# Mutations in an antibody Fv against an XRE family transcriptional regulator

The surface covered by the antibody consisted of helical segments and a short connecting loop in an XRE family transcriptional regulator from Limosilactobacillus reuteri. It presented a mixture of aliphatic, aromatic, polar and charged side chains.

Target sequence: MSKISNYLRNRRKELNMNQTQVAKQIKTSNRAISRHESGKRIPKLEALLEYSKIYHVSIYKLVDLRIEDIKEGETNDVNKNS

Starting Fv: VH: QVQLQESGPGLVKPSETLSLTCTVSGFSISSGNWHWVRQAPGKGLEWLGVIILVELILYNTPFTSRLTISVDTSKNQFSLKLSSVTAADTAVYYCARLHDYEDTHWGQGTLVTVSS VL: EIVLTQSPDFQSVTPKEKVTITCRASQSVDNYLHWYQQKPDQSPKLLIKHASTLASGIPSRFSGSGSGTDFTLTINSLEAEDAATYYCQQTNLLPFTFGQGTKLEIK

Residues are numbered sequentially along each chain, not by an antibody convention. All structures, and the effect of each mutation on binding, were computed rather than measured. Each mutant was built on the best design so far and compared with it.

## Light-chain N92Q

Light-chain N92Q increased predicted affinity and was carried forward. The starting Fv had no reliable placement on the target, whereas in the mutant, Gln92 in CDR-L3 lay against target loop residue Ser58 and hydrogen-bonded to its backbone. The extra methylene may have brought the amide within better reach of the loop.

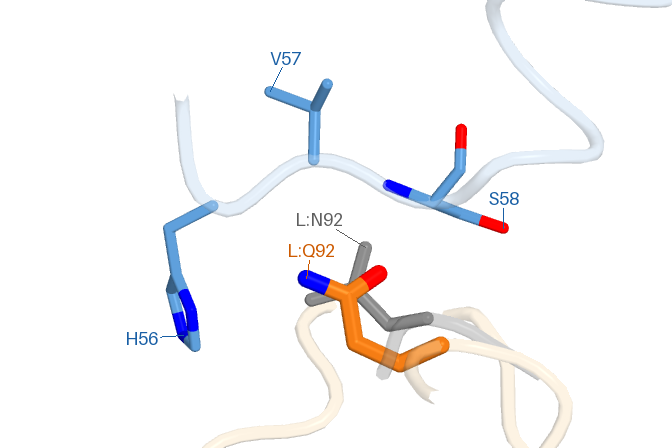
Light-chain N92Q near target His56, Val57 and Ser58, with the old side chain gray, the new one orange and target residues blue. Throughout, dashed lines are the polar contacts of just the one model drawn; only those that persist from model to model count as bonds in the text.

## Heavy-chain L53I

Heavy-chain L53I ranked worse and was discarded. Leu53 in CDR-H2 had rested against target Leu45 and Ile67, but the mutant could not be positioned with confidence. Isoleucine is similarly hydrophobic but branches closer to the backbone, suggesting that shape mattered on this helical patch.

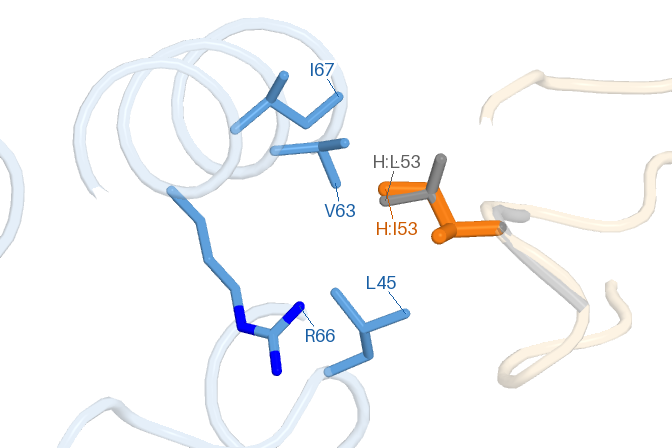
Heavy-chain L53I with target Leu45, Val63, Arg66 and Ile67.

## Light-chain Q92Y

Light-chain Q92Y left predicted binding essentially unchanged, and glutamine was retained. Tyrosine exchanged the contacts with target Ser58 for a hydrogen bond to the target His56 backbone and packing against neighboring Val57. The two ways of engaging the loop appeared roughly equivalent.

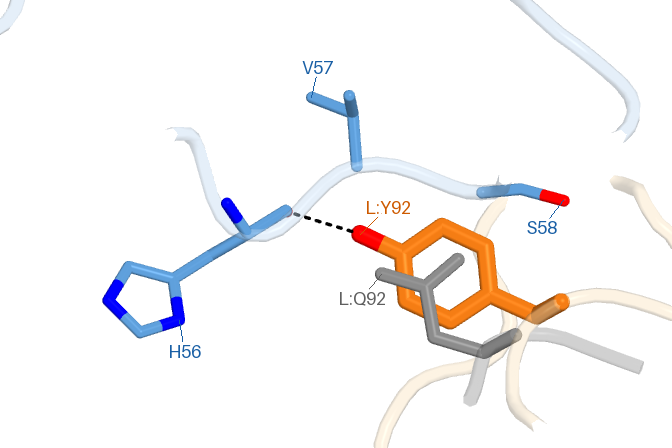
Light-chain Q92Y with target His56, Val57 and Ser58.

## Heavy-chain L53I and light-chain T91D

Combining heavy-chain L53I with light-chain T91D greatly reduced predicted binding, and neither was kept. Light-chain Thr91 had contacted target Tyr60 and formed a backbone hydrogen bond to target Ser58; the mutant had no dependable binding geometry. The loss exceeded that from L53I alone, possibly because a carboxylate was costly to bury at this position.

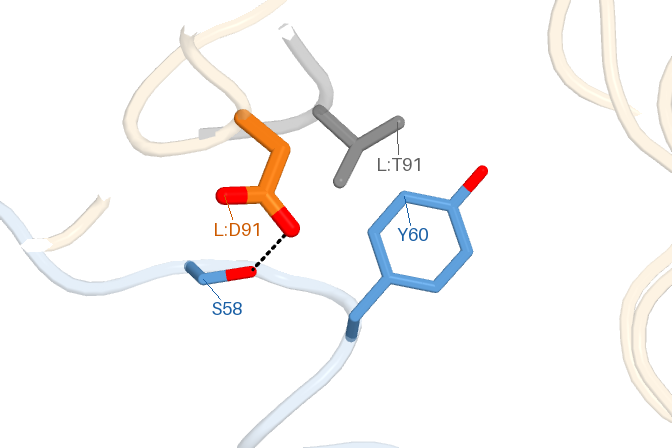
Light-chain T91D with target Ser58 and Tyr60.

## Heavy-chain I52L/H99K

With heavy-chain I52L/H99K, the modelled interaction became weaker, and the pair was dropped. Ile52 in CDR-H2 had touched target Leu45 and Val63, while His99 in CDR-H3 lay against target Tyr60. Altered branching or the exchange of a ring for a flexible cation could have been responsible, but the mutant's placement was too uncertain to tell.

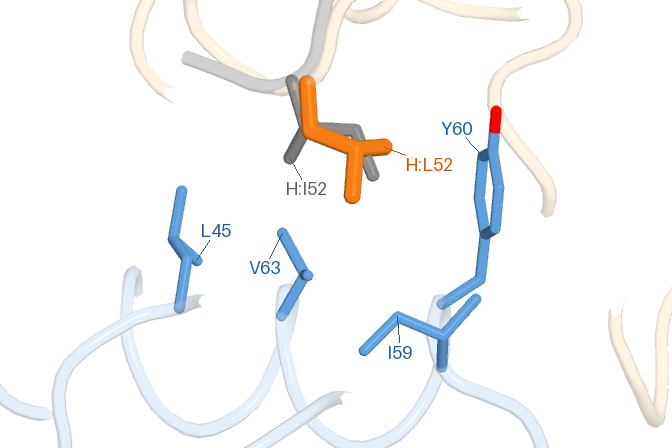
Heavy-chain I52L with target Leu45, Ile59, Tyr60 and Val63.

## Heavy-chain L53Y/D100N and light-chain Y32I

Heavy-chain L53Y/D100N with light-chain Y32I ranked worse and was not retained. Previously, heavy-chain Leu53 had met target Leu45 and Ile67, heavy-chain Asp100 had grazed target Asp64, and light-chain Tyr32 had covered target Ser58. Adding one bulky ring and removing another may have spoiled the fit, although no reliable complex emerged to show this.

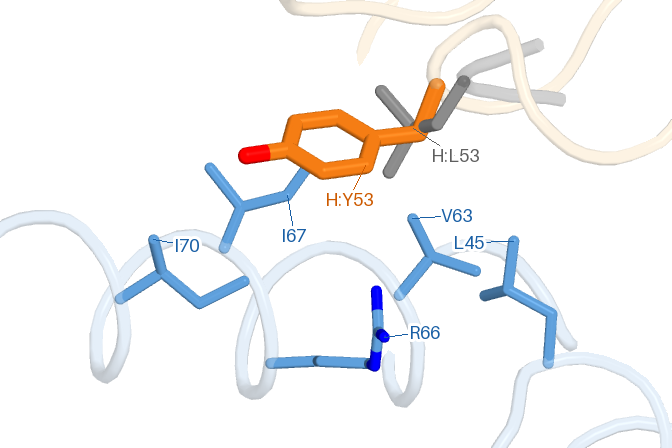
Heavy-chain L53Y with target Leu45, Val63, Arg66, Ile67 and Ile70.

## Heavy-chain I52V/Y101E and light-chain Y32T

Heavy-chain I52V/Y101E with light-chain Y32T decreased predicted affinity and was discarded. It shortened the side chain facing target Leu45 and Val63, removed the ring beside target Ser58, and placed an acid where heavy-chain Tyr101 had met target Asp64. Lost packing and charge repulsion were plausible causes, but the binding mode was unresolved.

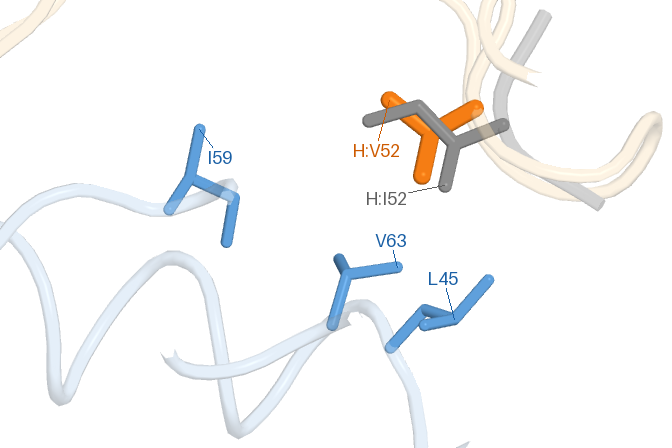
Heavy-chain I52V with target Leu45, Ile59 and Val63.

## Heavy-chain N33F/V50I

Heavy-chain N33F/V50I greatly increased predicted affinity and became the best design so far. Asn33 in CDR-H1 had only brushed target Tyr60, whereas phenylalanine packed against both target Tyr60 and Val63. Heavy-chain residue 50 remained marginal to the interface, so the new ring seemed the likelier contributor, although the mutations were not separated.

Elsewhere, hydrogen bonds formed from the heavy-chain Leu98 backbone to target Tyr60, from heavy-chain His99 to target Asp64, and between the backbones of light-chain Gln92 and target Ser58. A salt bridge from heavy-chain Glu55 to target Arg66 was lost.

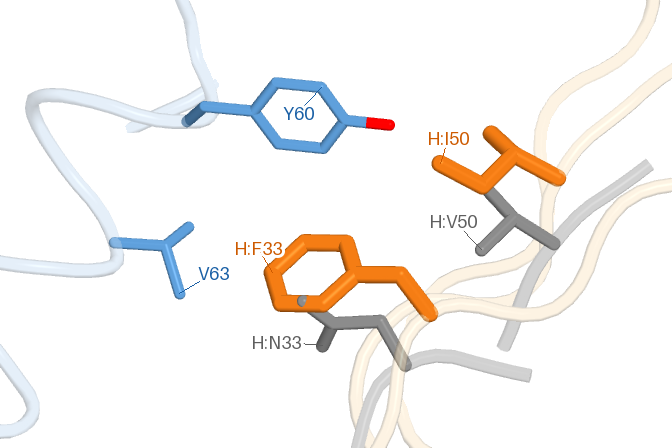
Heavy-chain N33F/V50I with target Tyr60 and Val63.

## Heavy-chain I52W and light-chain T91V

Heavy-chain I52W with light-chain T91V ranked far worse and was dropped. Tryptophan reached target Leu45 and Ile59 in addition to Val63, and valine preserved the contacts of threonine. However, the backbone pairing of light-chain Gln92 with target Ser58 disappeared. The bulky indole or the missing hydroxyl may have carried a cost that wider hydrophobic contact could not repay.

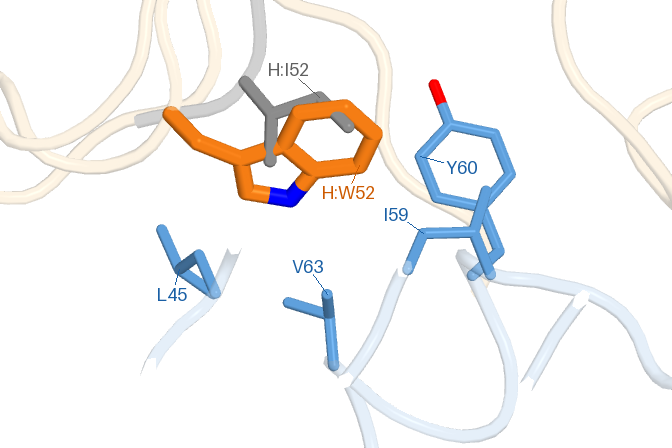
Heavy-chain I52W with target Leu45, Ile59, Tyr60 and Val63.

## Heavy-chain H35Q/L58F

Heavy-chain H35Q/L58F weakened the modelled interaction and was not kept. Heavy-chain His35 had hydrogen-bonded to target Tyr60, but glutamine made no persistent contact. Phenylalanine met target Leu49 just as leucine had. The three hydrogen bonds gained with N33F/V50I also vanished, suggesting a disturbed polar network.

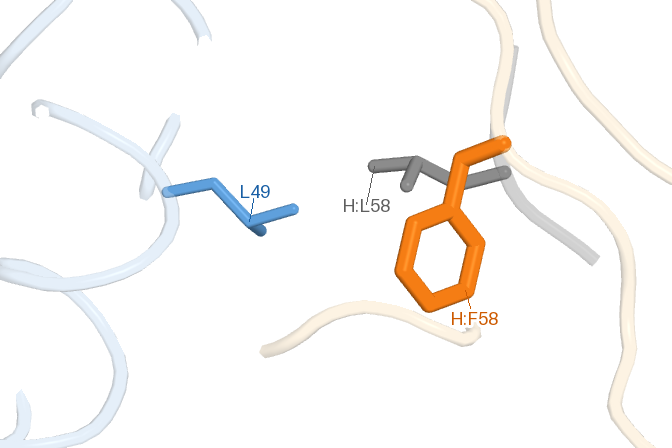
Heavy-chain L58F with target Leu49.

## Light-chain T91S/Q92N

After light-chain T91S/Q92N, predicted binding was reduced, and the pair was discarded. Serine maintained the contacts of threonine with target Ser58 and Tyr60. Light-chain Gln92 had by now engaged target His56, Val57 and Ser58, whereas asparagine bonded only to the Ser58 backbone. Its shorter reach was the more probable cause.

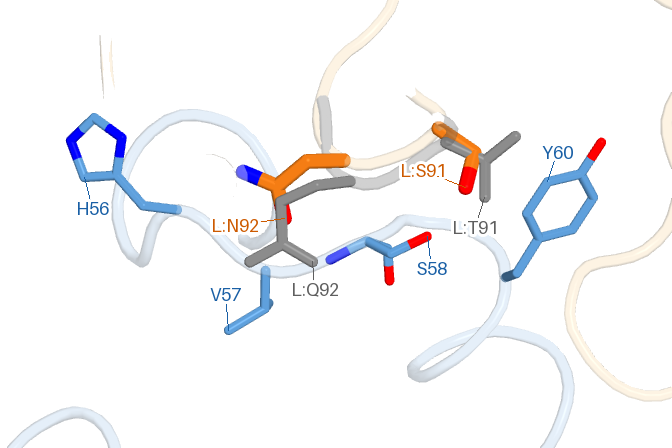
Light-chain T91S/Q92N with target His56, Val57, Ser58 and Tyr60.

## Heavy-chain L98D/D100N

Heavy-chain L98D/D100N improved predicted binding and was carried forward. In CDR-H3, Leu98 had bonded to target Tyr60 through its backbone; aspartate both hydrogen-bonded to that residue and packed against it. Heavy-chain Asp100 had lacked a stable contact, while asparagine touched target Tyr60 and Asp64 and hydrogen-bonded to the latter, as heavy-chain His99 ceased to do. The pair probably helped by moving negative charge away from the target's acid and offering it an amide donor.

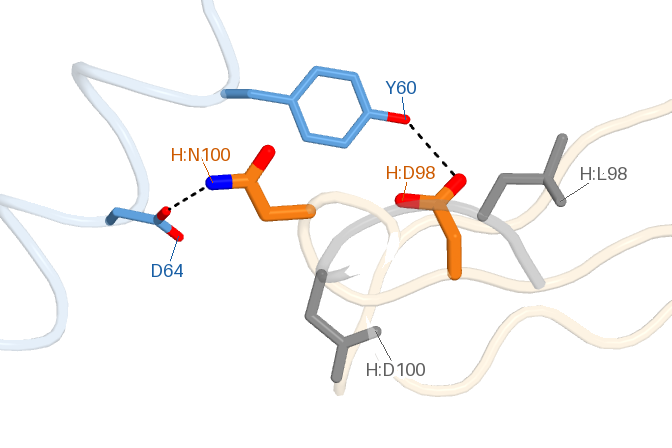
Heavy-chain L98D/D100N with target Tyr60 and Asp64.

## Heavy-chain N100D and light-chain F96I

Heavy-chain N100D with light-chain F96I sharply decreased predicted affinity and was dropped. Aspartate lost the hydrogen bond to target Asp64, and both new side chains merely skimmed target Tyr60, against which their predecessors had packed. The missing donor and the missing aromatic ring could each have contributed.

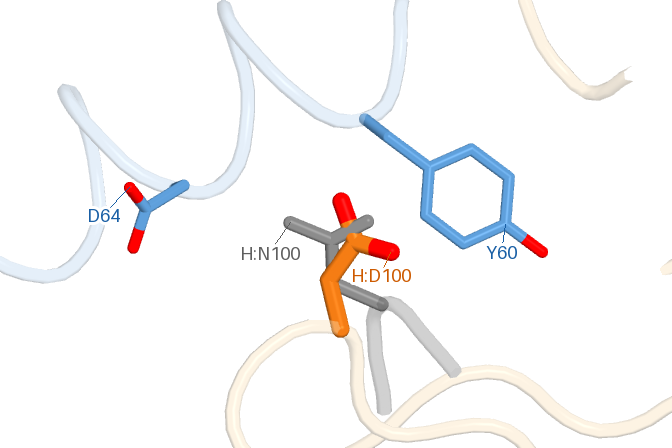
Heavy-chain N100D with target Tyr60 and Asp64.

## Heavy-chain G32S/I50V and light-chain T91S

Heavy-chain G32S/I50V with light-chain T91S ranked about the same and was not adopted. Heavy-chain residue 32 had no lasting contact in either form, and valine gave up only a marginal approach to target Tyr60. Light-chain Ser91 preserved the contacts with target Ser58 and Tyr60, suggesting that the threonine methyl was dispensable.

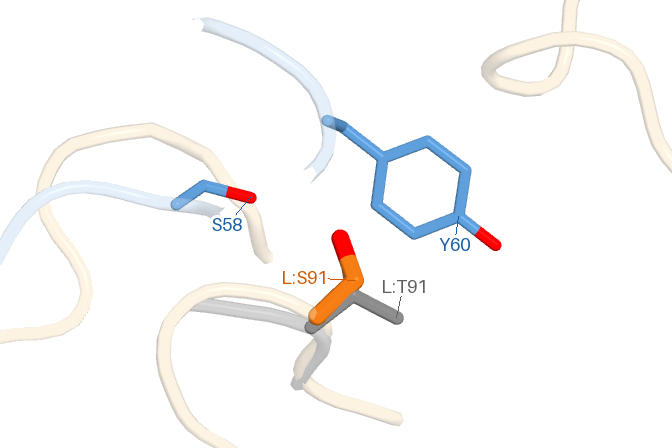
Light-chain T91S with target Ser58 and Tyr60.

## Heavy-chain I50V/L58A and light-chain T91S

Heavy-chain I50V/L58A with light-chain T91S strengthened the modelled interaction, and all three mutations were kept. Alanine gave up the contact of leucine with target Leu49, while valine and serine behaved as in the preceding mutant. Light-chain Ser28 and Gln92 gained contacts with target His56, as did light-chain Phe96 with target Ile59.

Comparison with the preceding mutant pointed toward L58A, which perhaps allowed the light chain to settle closer. Contacts at the mutated positions did not themselves explain the gain.

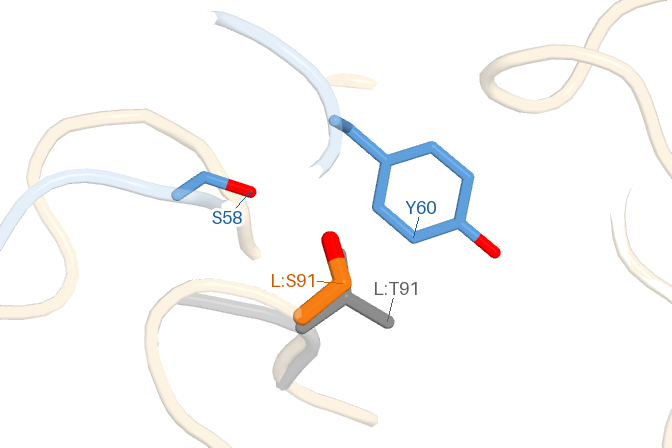
Light-chain T91S beside target Ser58 and Tyr60.

## Heavy-chain F33W and light-chain F96M

Heavy-chain F33W with light-chain F96M reduced predicted binding and was discarded. Tryptophan added a contact with target Ile59, while methionine lost one. Hydrogen bonds from heavy-chain His35 to target Tyr60 and from light-chain Ser28 to target His56 disappeared. The larger ring may have displaced its neighbors, or methionine may have supported the interface less well.

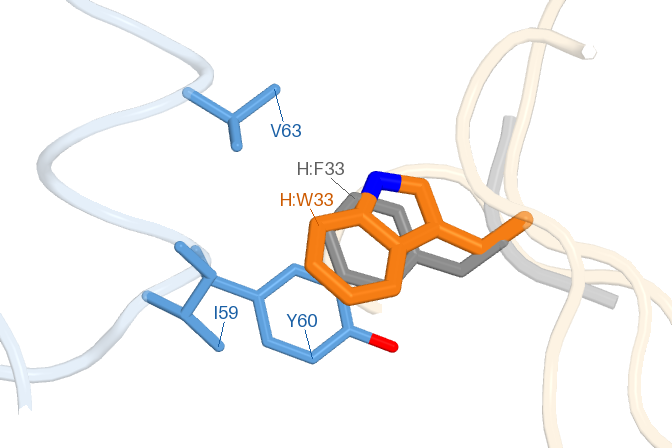
Heavy-chain F33W with target Ile59, Tyr60 and Val63.

## Heavy-chain F33L/Y101M and light-chain Q92M

Heavy-chain F33L/Y101M with light-chain Q92M ranked worse and was not retained. Leucine no longer reached target Val63, and heavy-chain Met101 kept little of the tyrosine's contact with target Tyr60. Light-chain Met92 lay along the target loop without the hydrogen bond to its His56 backbone. Both aromatic packing and polar anchoring appeared to suffer.

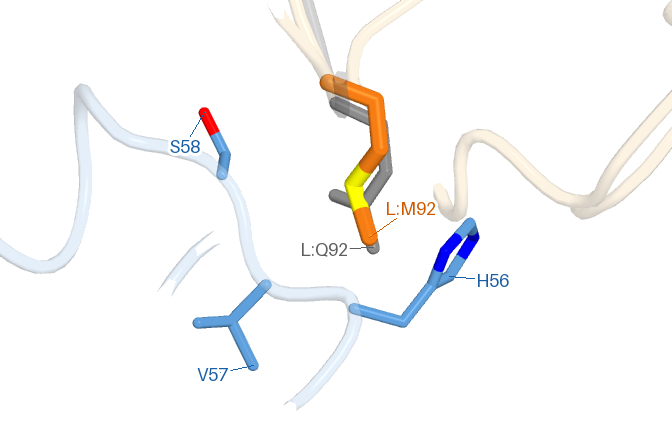
Light-chain Q92M with target His56, Val57 and Ser58.

## Heavy-chain F33N/N100D

Heavy-chain F33N/N100D, which restored two starting residues, made the modelled interaction much weaker and was dropped. Both side chains still touched target Tyr60, but asparagine lost the contact with target Val63, and aspartate set a like charge beside target Asp64 in place of a hydrogen bond. This supported the joint importance of the two positions without separating them.

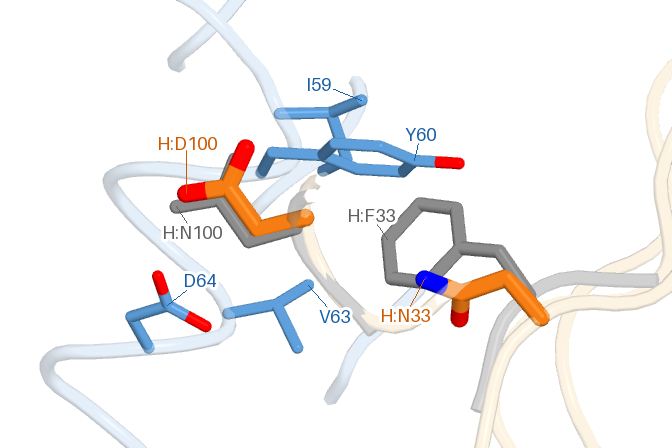
Heavy-chain F33N/N100D with target Ile59, Tyr60, Val63 and Asp64.

## Heavy-chain N33F/L58A/L98D/D100N and light-chain T91S/N92Q

The best design overall carried these six mutations, with heavy-chain residue 50 back at valine. It ranked far better than the starting Fv, and its interface was predicted with confidence.

Final Fv: VH: QVQLQESGPGLVKPSETLSLTCTVSGFSISSGFWHWVRQAPGKGLEWLGVIILVELIAYNTPFTSRLTISVDTSKNQFSLKLSSVTAADTAVYYCARDHNYEDTHWGQGTLVTVSS VL: EIVLTQSPDFQSVTPKEKVTITCRASQSVDNYLHWYQQKPDQSPKLLIKHASTLASGIPSRFSGSGSGTDFTLTINSLEAEDAATYYCQQSQLLPFTFGQGTKLEIK

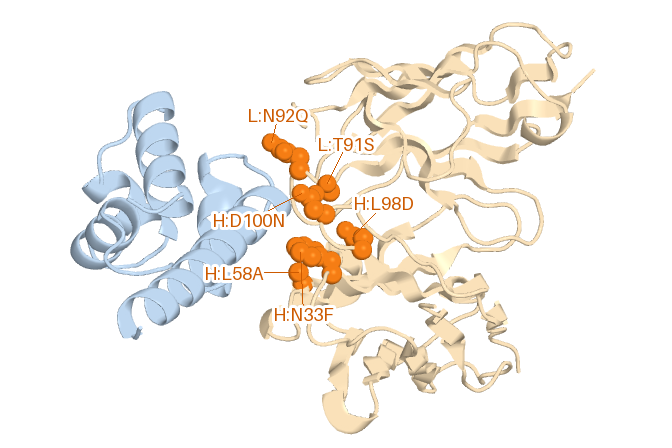
The final complex, with the target pale blue, the Fv pale orange and side chains that differ from the start as orange spheres.

The predictions favored a binder that surrounded target Tyr60 with aromatic rings and hydrogen-bonding partners. Heavy-chain Phe33 and Tyr101 and light-chain Tyr32 and Phe96 supplied the rings, with Phe33 also reaching target Val63, while heavy-chain His35 and Asp98 supplied the hydrogen bonds. Beside target Asp64, they favored a neutral donor, heavy-chain Asn100.

Along the target loop from His56 to Ser58, the preferred residues were serine or threonine at light-chain position 91 and a long hydrogen-bonding side chain, glutamine or tyrosine, at 92. Target Leu45 and Leu49 were covered mainly by aliphatic residues: heavy-chain Leu53 and Leu56 and light-chain Leu94.

The predictions disfavored isoleucine at heavy-chain position 53 and asparagine at light-chain position 92. Combined mutants, in which individual effects were less certain, also argued against acids at heavy-chain positions 100 and 101 or light-chain position 91, replacement of heavy-chain His35 or Ile52, side chains larger or smaller than phenylalanine at heavy-chain position 33, and removal of the rings around target Tyr60.